# Fitting a nanobody to a Nudix hydrolase domain

How can a binder cover exposed hydrophobic side chains while also satisfying the charges beside them? This site on a Nudix hydrolase domain-containing protein poses that problem, mixing aromatic and aliphatic residues with lysines and glutamates.

Target sequence: MPKQIKKVQQLDKQDFDFELFYKNLEKVSGKDYILLDPDPKQLFKKIKKSCELIKAAGGLVKNVKGNYLFIFRNKKWDLPKGKVEKDEKMKEAALREVEEECGVKILTNDEKLCKTYHVYTLGSKLVLKKTNWYSMTVKGEPKLIPQKEEGITKASWLSKLELNQVLKNTYPSIVQVMEVGGLLEDNIVVKPALHAIKKI

Starting nanobody: QLQLVESGGGLVQAGGSLRLSCTASGRTLEMGWFRQGPGKEREFVALIGVYSGRTYYADSVKGRFTISRDNAKNTLYLQMNSLKSEDTAVYYCAATSPNSEFVFIFDYWGKGTRVTVSS

Predicted structure:
Amino acid sequence: MPKQIKKVQQLDKQDFDFELFYKNLEKVSGKDYILLDPDPKQLFKKIKKSCELIKAAGGLVKNVKGNYLFIFRNKKWDLPKGKVEKDEKMKEAALREVEEECGVKILTNDEKLCKTYHVYTLGSKLVLKKTNWYSMTVKGEPKLIPQKEEGITKASWLSKLELNQVLKNTYPSIVQVMEVGGLLEDNIVVKPALHAIKKI
Amino acid sequence: QLQLVESGGGLVQAGGSLRLSCTASGRTLEMGWFRQGPGKEREFVALIGVYSGRTYYADSVKGRFTISRDNAKNTLYLQMNSLKSEDTAVYYCAATSPNSEFVFIFDYWGKGTRVTVSS
């Protein structure tokens, strides 16, 4: 059972340096942090300013059997998603990326499910990737054609009973999408890292 | 709009027990308990992922407090045992929601329920 360690840190309102904080993190699988701040939206605005923003969009796709579309990329389970192009709406980008990456035709592209944020380093700078996620359906259970030129080595329809393999090897943001989408109802074995910023 | 209503606060002697409840009017992703003692800043007590069932506790309450949730009733609980005078506070229920701008920020708060632990 992976051990999660919660750390609670109350921030000094004037001197928080997210870049320094992030670069000094000890990264161990399953570690979570809660940042306590009297104005968490303002704290998040400061965090965004220390990062280069990249907008992305993706889909949580369900078929007629109630199975969900997952991809395997960079040796991790993921959902189909990609960067939003110039002048493209987020919902349009989500549909395009799902269809391109998985070789499917989407039947319905429903309302926004949630937004997720992922921070990583690229060279010497921090990147904040904001991803909008949309619920989608397909007709039947189409064959999947992973877009190998995007590094996708596998695309699969997974039932809720098969999600433990995803939970063991995926990103915290993907687990968040799974939670919002209701995929992790009842008797889920392993839980993701929590990322929370809260107001005090 | 999502509303959170706490109940179950009151006066209890040190060493005693109390159970707090919080009913949510809509979908939540994470729910938690926070508290504010006299003259103190609001602090984290416990957190539960609504769908994961995963729980997290502040060190000051580990082993004494248990957070749980009844999904059918959309109700969060905090079982508080072995209460100490330092546990005296207003206890707030808080939640994140899939419908909020930021699903990781606790934007929804109850009005609080008062717990007083007497010696």

Every structure here, and every gain or loss in binding, is a computational estimate rather than a measurement. Numbering is sequential along each chain and follows no antibody scheme. Residues belong to the binder unless labelled as the target's.

Initially, Leu29 in the first binding loop (CDR1) rests on target Val180, Tyr51 in CDR2 meets target Glu185, and Phe102 and Phe104 in CDR3 lie against target Phe44 and Tyr117. Each variant is compared with the reference, the best design so far, and its substitutions carry forward only if it becomes the new reference.

## Polar residues across the loops

What does Glu30Leu do to the interaction with the target?

Result: It is predicted to loosen it. Glu30 has no steady target partner, yet with leucine the binder cannot be placed reliably. The contacts do not explain why.

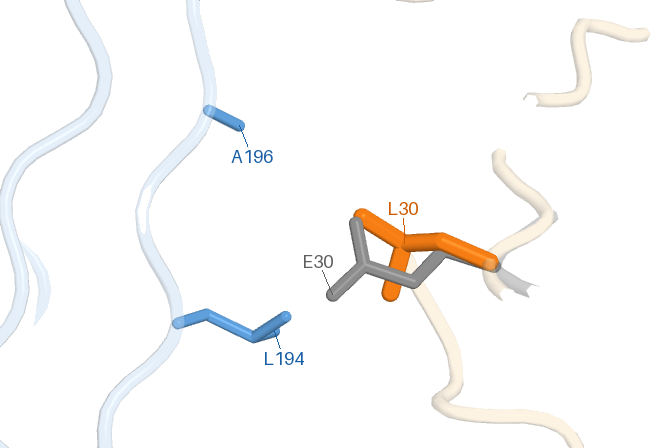
Glu30Leu overlaid on the earlier pose, with the old side chain gray, the new one orange, and target Leu194 and Ala196 blue. Only one of the repeated predictions is pictured each time, with dashes for its possible hydrogen bonds; the description keeps to bonds found in a majority of the models.

Which binds more strongly, Glu30Pro+Arg54Glu or the reference?

Result: The reference, by a wide predicted margin. Arg54 originally lies against target Gln4, and the variant has no dependable pose. Either proline's backbone restriction or the charge reversal could contribute.

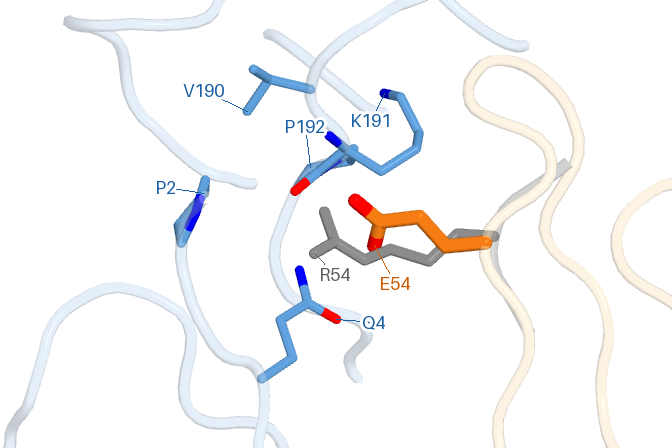
Arg54Glu overlaid on the earlier pose, near target Gln4, Lys191 and Pro192.

Is binding impaired by Leu29Met+Glu30Thr?

Result: Yes, predicted binding is impaired. The pose becomes uncertain, so whether methionine inherits leucine's contact with target Val180 is unknown. Every variant replacing Glu30 fares worse, suggesting an indirect role, perhaps in loop shape.

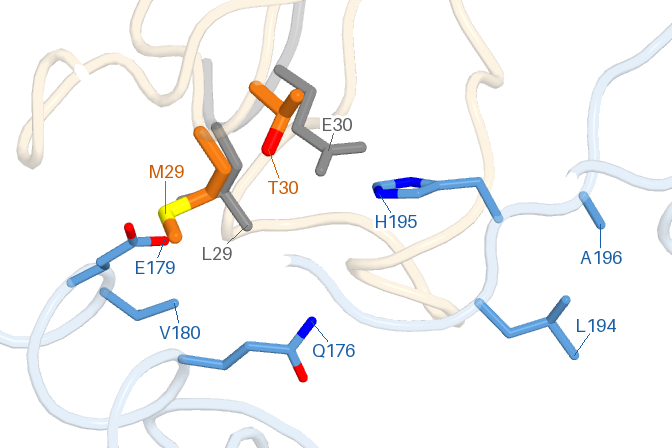
Leu29Met+Glu30Thr near target Glu179, Val180 and His195.

Suppose Glu101Asp were present. Would this be a poorer binder?

Result: Yes, a far poorer one in the prediction. The backbone of Glu101 hydrogen-bonds to target Lys115, whereas the variant finds no convincing placement. Aspartate keeps the charge but is one carbon shorter, so reach or backbone preference may matter.

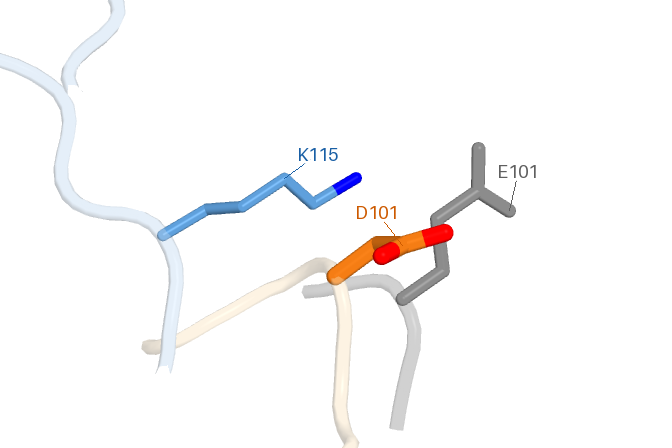
Glu101Asp overlaid on the earlier pose, beside target Lys115.

## Around the target's acidic helical surface

How does Tyr51Trp affect the interaction?

Result: It tightens the modelled interaction and becomes the reference. Tyrosine contacts target Glu185, while the broader indole spans target Glu179, Leu184 and Glu185. The binder also shifts, forming salt bridges from Arg27 to target Glu185 and from Glu101 to target Lys41, so part of the benefit may be indirect.

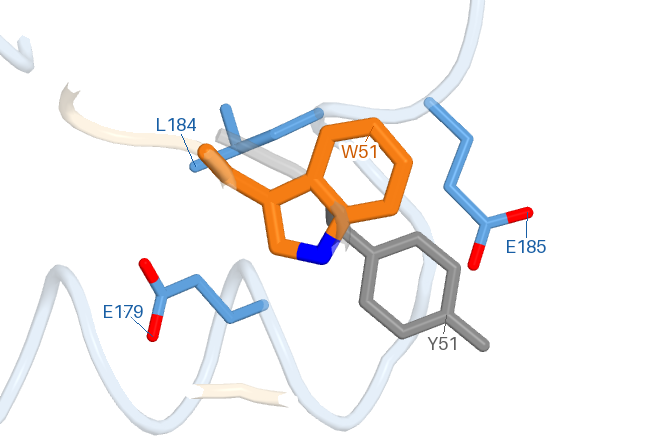
Tyr51Trp with target Glu179, Leu184 and Glu185.

Ranked against the reference, is Gly49Arg+Ser52Thr+Arg54Ile stronger or weaker?

Result: The variant is predicted to be stronger, and all three substitutions carry forward. In a shifted pose, Arg49 forms a salt bridge with target Glu179, where glycine offered nothing. Position 52 still only grazes the target, and Ile54 gives up a faint contact with target Gln4. The new charge pair is a plausible contributor, though this variant does not isolate it.

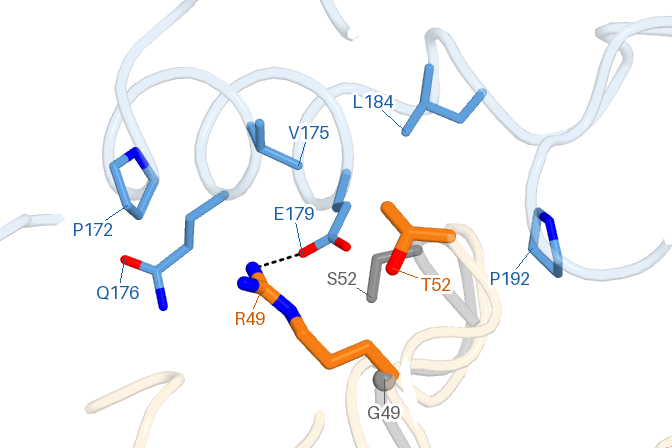
Ser52Thr+Gly49Arg near target Val175, Glu179 and Leu184.

Does Leu29Tyr+Gly53Ala+Val103Trp impair binding?

Result: Yes, computed binding weakens. Trp103 keeps valine's packing against target Gln176 and adds hydrogen bonds to it and to the backbone of target Lys115. Tyr29 trades target Val180 for Gln176, and Ala53 stays out of contact. However, the binder moves, separating Arg49 from target Glu179 and Phe102 from target Tyr117. These losses may outweigh the new bonds.

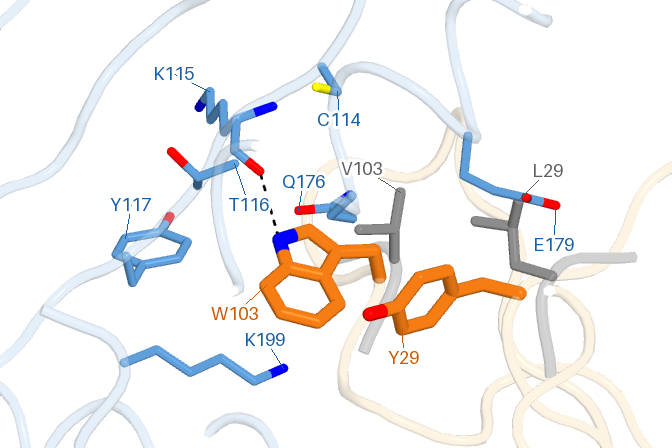
Val103Trp+Leu29Tyr near target Lys115, Gln176 and Glu179.

Would Arg49Gln make this a poorer binder?

Result: Yes, it is predicted to be much poorer. Shorter, neutral glutamine loses the salt bridge to target Glu179. As the pose shifts, Arg42 also loses its backbone hydrogen bond to target Gln10, and Phe102 leaves target Lys41. This single substitution supports a role for arginine's charge and reach.

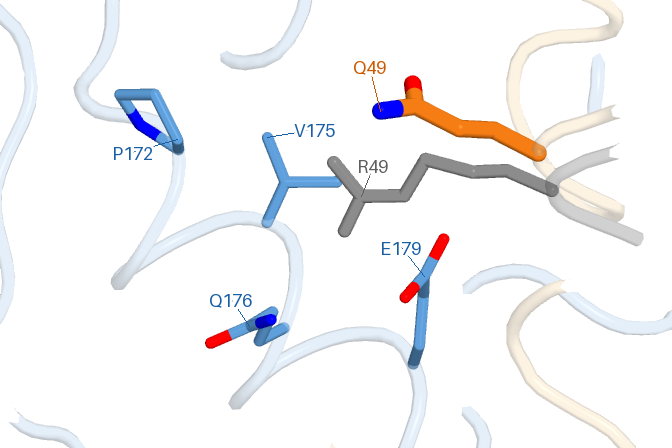
Arg49Gln near target Val175, Gln176 and Glu179.

What happens to the interaction with Thr52His+Thr55Arg?

Result: The modelled interaction loosens. His52 settles against target Val175, which threonine only brushed, and Arg55 newly skims target Lys3 and Gln4. Meanwhile the binder shifts and Leu29 leaves target Val180, possibly costing more than the local packing gains.

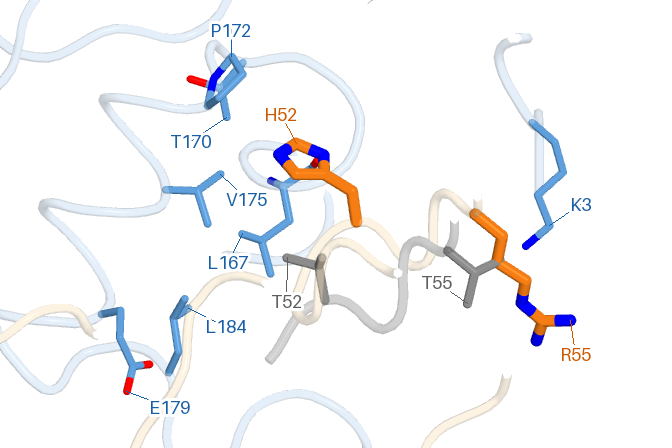
Thr52His+Thr55Arg near target Lys3, Val175 and Leu184.

## The hydrophobic patches facing CDR3 and CDR2

Which holds the target more strongly, the reference or Thr96Val+Asn99Gln+Val103Leu?

Result: The variant is computed to be stronger and becomes the reference. Positions 96 and 99 make no steady contact before or after. Leu103 extends valine's contact with target Gln176 to target Cys114 and Val180. In the adjusted pose, Phe102 gains target Lys115 while Pro98 leaves target Val180. The longer aliphatic side chain may fill this space better, although its effect is not separated from the others.

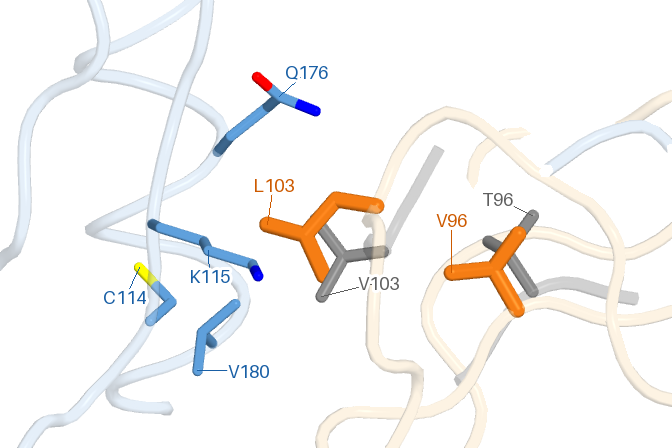
Val103Leu+Thr96Val with target Cys114, Gln176 and Val180.

Is binding impaired by Arg27Asn+Tyr56Ile+Phe104Tyr?

Result: Yes, severely, according to the prediction. Asn27 loses arginine's salt bridge to target Glu185 and its hydrogen bonds to the backbone of target Glu179 and Val180. Tyr104 hydrogen-bonds to target Gln176 and the backbone of target Tyr117, but leaves target Phe44. Ile56 adds packing against target Ile34. The new contacts apparently cannot repay the losses.

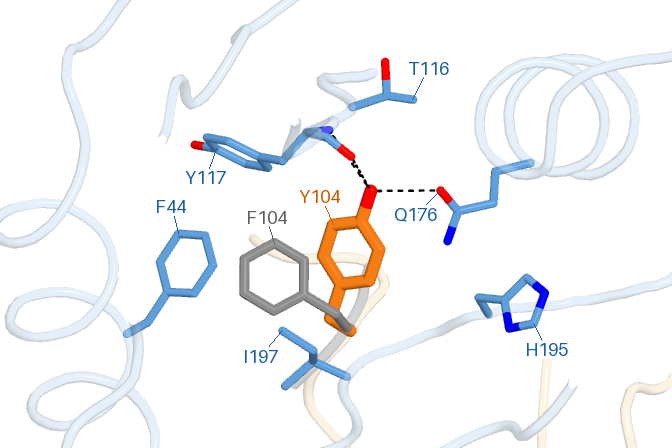
Phe104Tyr with target Phe44, Tyr117 and Gln176.

Suppose Leu47Val+Thr52Leu were present. Would the binder be poorer?

Result: No, it is predicted to be better, and both substitutions carry forward. Where threonine made glancing contacts, Leu52 nestles against target Val175, Leu184 and Pro192, a nonpolar patch that plausibly suits leucine. Val47 gives up a marginal contact with target Ile34, and its share of the gain is unknown.

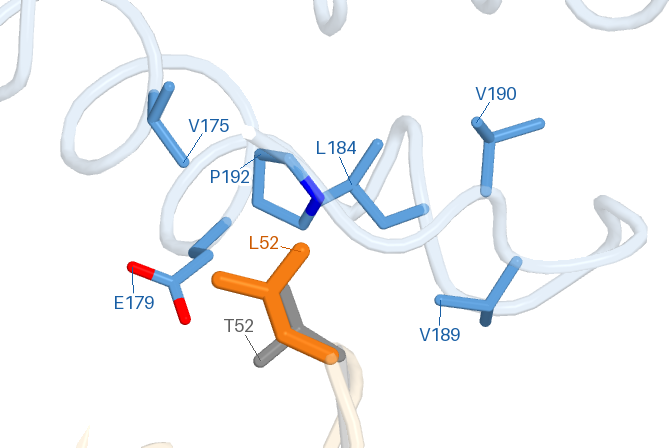
Thr52Leu with target Val175, Leu184 and Pro192.

What does Arg27Phe+Trp51Asn+Phe102Val do to the interaction?

Result: It is expected to loosen it greatly. Phe27 loses arginine's polar network, and Asn51 only brushes target Glu185, where tryptophan packed. Of Phe102's target partners, Lys41, Phe44, Lys115 and Tyr117, valine keeps only Phe44. Leu52, Leu103 and Ile105 also lose contacts, so the damage is widespread.

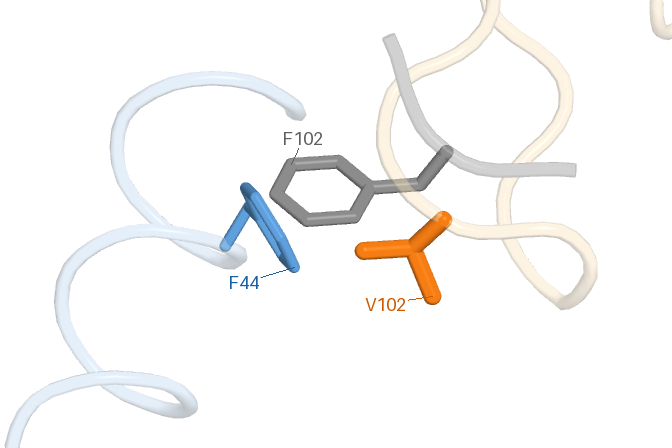
Phe102Val beside target Phe44, with the old binder overlaid on the new pose.

How does Leu52Tyr+Glu101Gly+Leu103Met rank against the reference?

Result: The reference is predicted to bind far more strongly. The variant replaces two well-packed leucines and removes the carboxylate paired with target Lys41. With no trustworthy pose, its new contacts cannot be read.

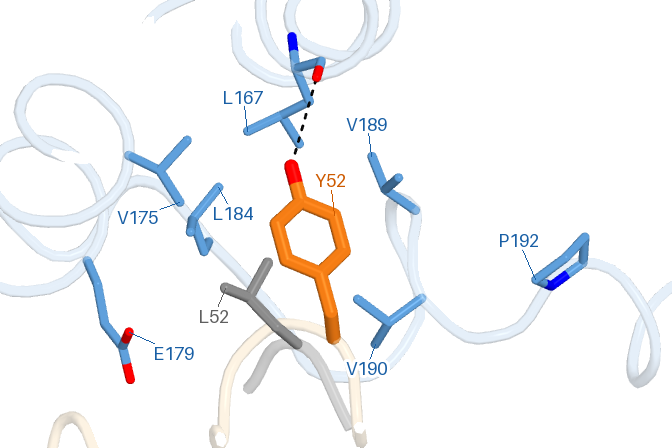
Leu52Tyr near target Val175, Leu184 and Pro192.

## The charged borders

Does binding suffer with Arg49Lys+Trp51Tyr+Ile54Ser?

Result: Yes, modelled binding is impaired. Lys49 keeps the positive charge but not the bridge to target Glu179, suggesting that arginine's geometry matters. In the shifted pose, Tyr51 touches target Glu179, Leu184 and Glu185, while Leu52 loses target Leu184. Position 54 remains out of contact.

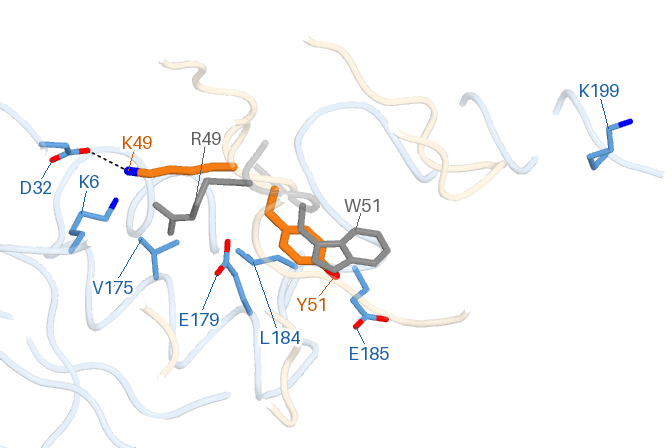
Trp51Tyr+Arg49Lys with target Glu179, Leu184 and Glu185.

With Arg27Thr, would this become a poorer binder?

Result: Yes, a poorer one by computation. Threonine makes no steady contact, losing the bridge to target Glu185 and the hydrogen bonds to the backbone of target Glu179 and Val180. A short, neutral side chain probably cannot do either job.

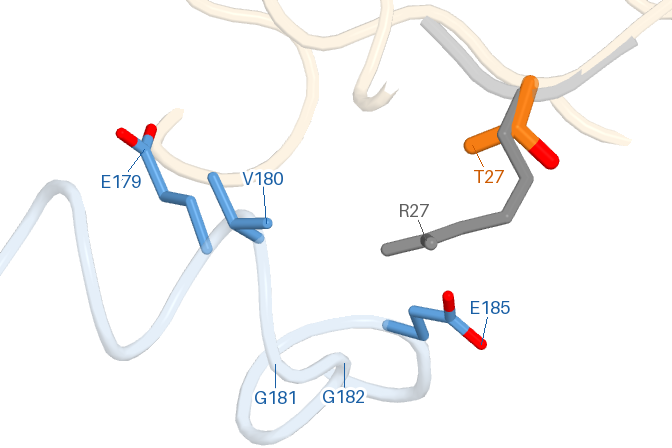
Arg27Thr near target Glu179, Val180 and Glu185.

What effect does Leu29Asp+Leu52Ile+Asp107Glu have on the interaction?

Result: The predicted interaction loosens sharply, and no reliable pose emerges. In the reference, Leu29 lies against target Glu179 and Val180, Leu52 covers its nonpolar patch, and Asp107 pairs with target Lys41. Aspartate near target Glu179 could be repelled, but the two conservative substitutions may also disturb the fit.

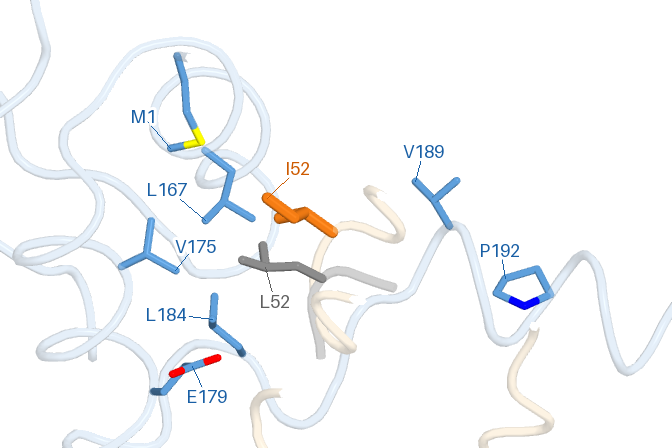
Leu52Ile near target Val175, Leu184 and Pro192.

## The interface as a whole

The best design carries Leu47Val+Gly49Arg+Tyr51Trp+Ser52Leu+Arg54Ile+Thr96Val+Asn99Gln+Val103Leu. It is predicted to bind far better than the start, with a confidently modelled interface.

Final sequence: QLQLVESGGGLVQAGGSLRLSCTASGRTLEMGWFRQGPGKEREFVAVIRVWLGITYYADSVKGRFTISRDNAKNTLYLQMNSLKSEDTAVYYCAAVSPQSEFLFIFDYWGKGTRVTVSS

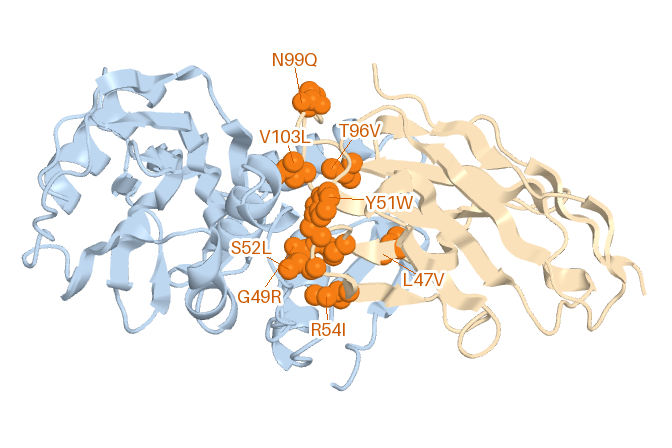
The final complex, with the target pale blue, the binder pale orange, and side chains that differ from the start as orange spheres.

The predictions favor hydrophobic packing bordered by matched charges. Phe102 and Phe104 cover target Phe44 and Tyr117, Leu103 reaches target Cys114 and Val180, and Leu52 fits target Val175, Leu184 and Pro192. Leu29 and the broad ring of Trp51 rest on the acidic helical surface. There, target Glu179 and Glu185 pair with Arg49 and Arg27 respectively, while Glu101 and Asp107 answer target Lys41.

They disfavor shortening those arginines or Glu101, and replacing Glu30 despite its lack of steady contacts. More tentatively, since the evidence comes from combined substitutions, they argue against shrinking Phe102, putting an aromatic ring at position 52 or an acid at 29, and adding hydrogen bonds at the expense of existing packing and salt bridges.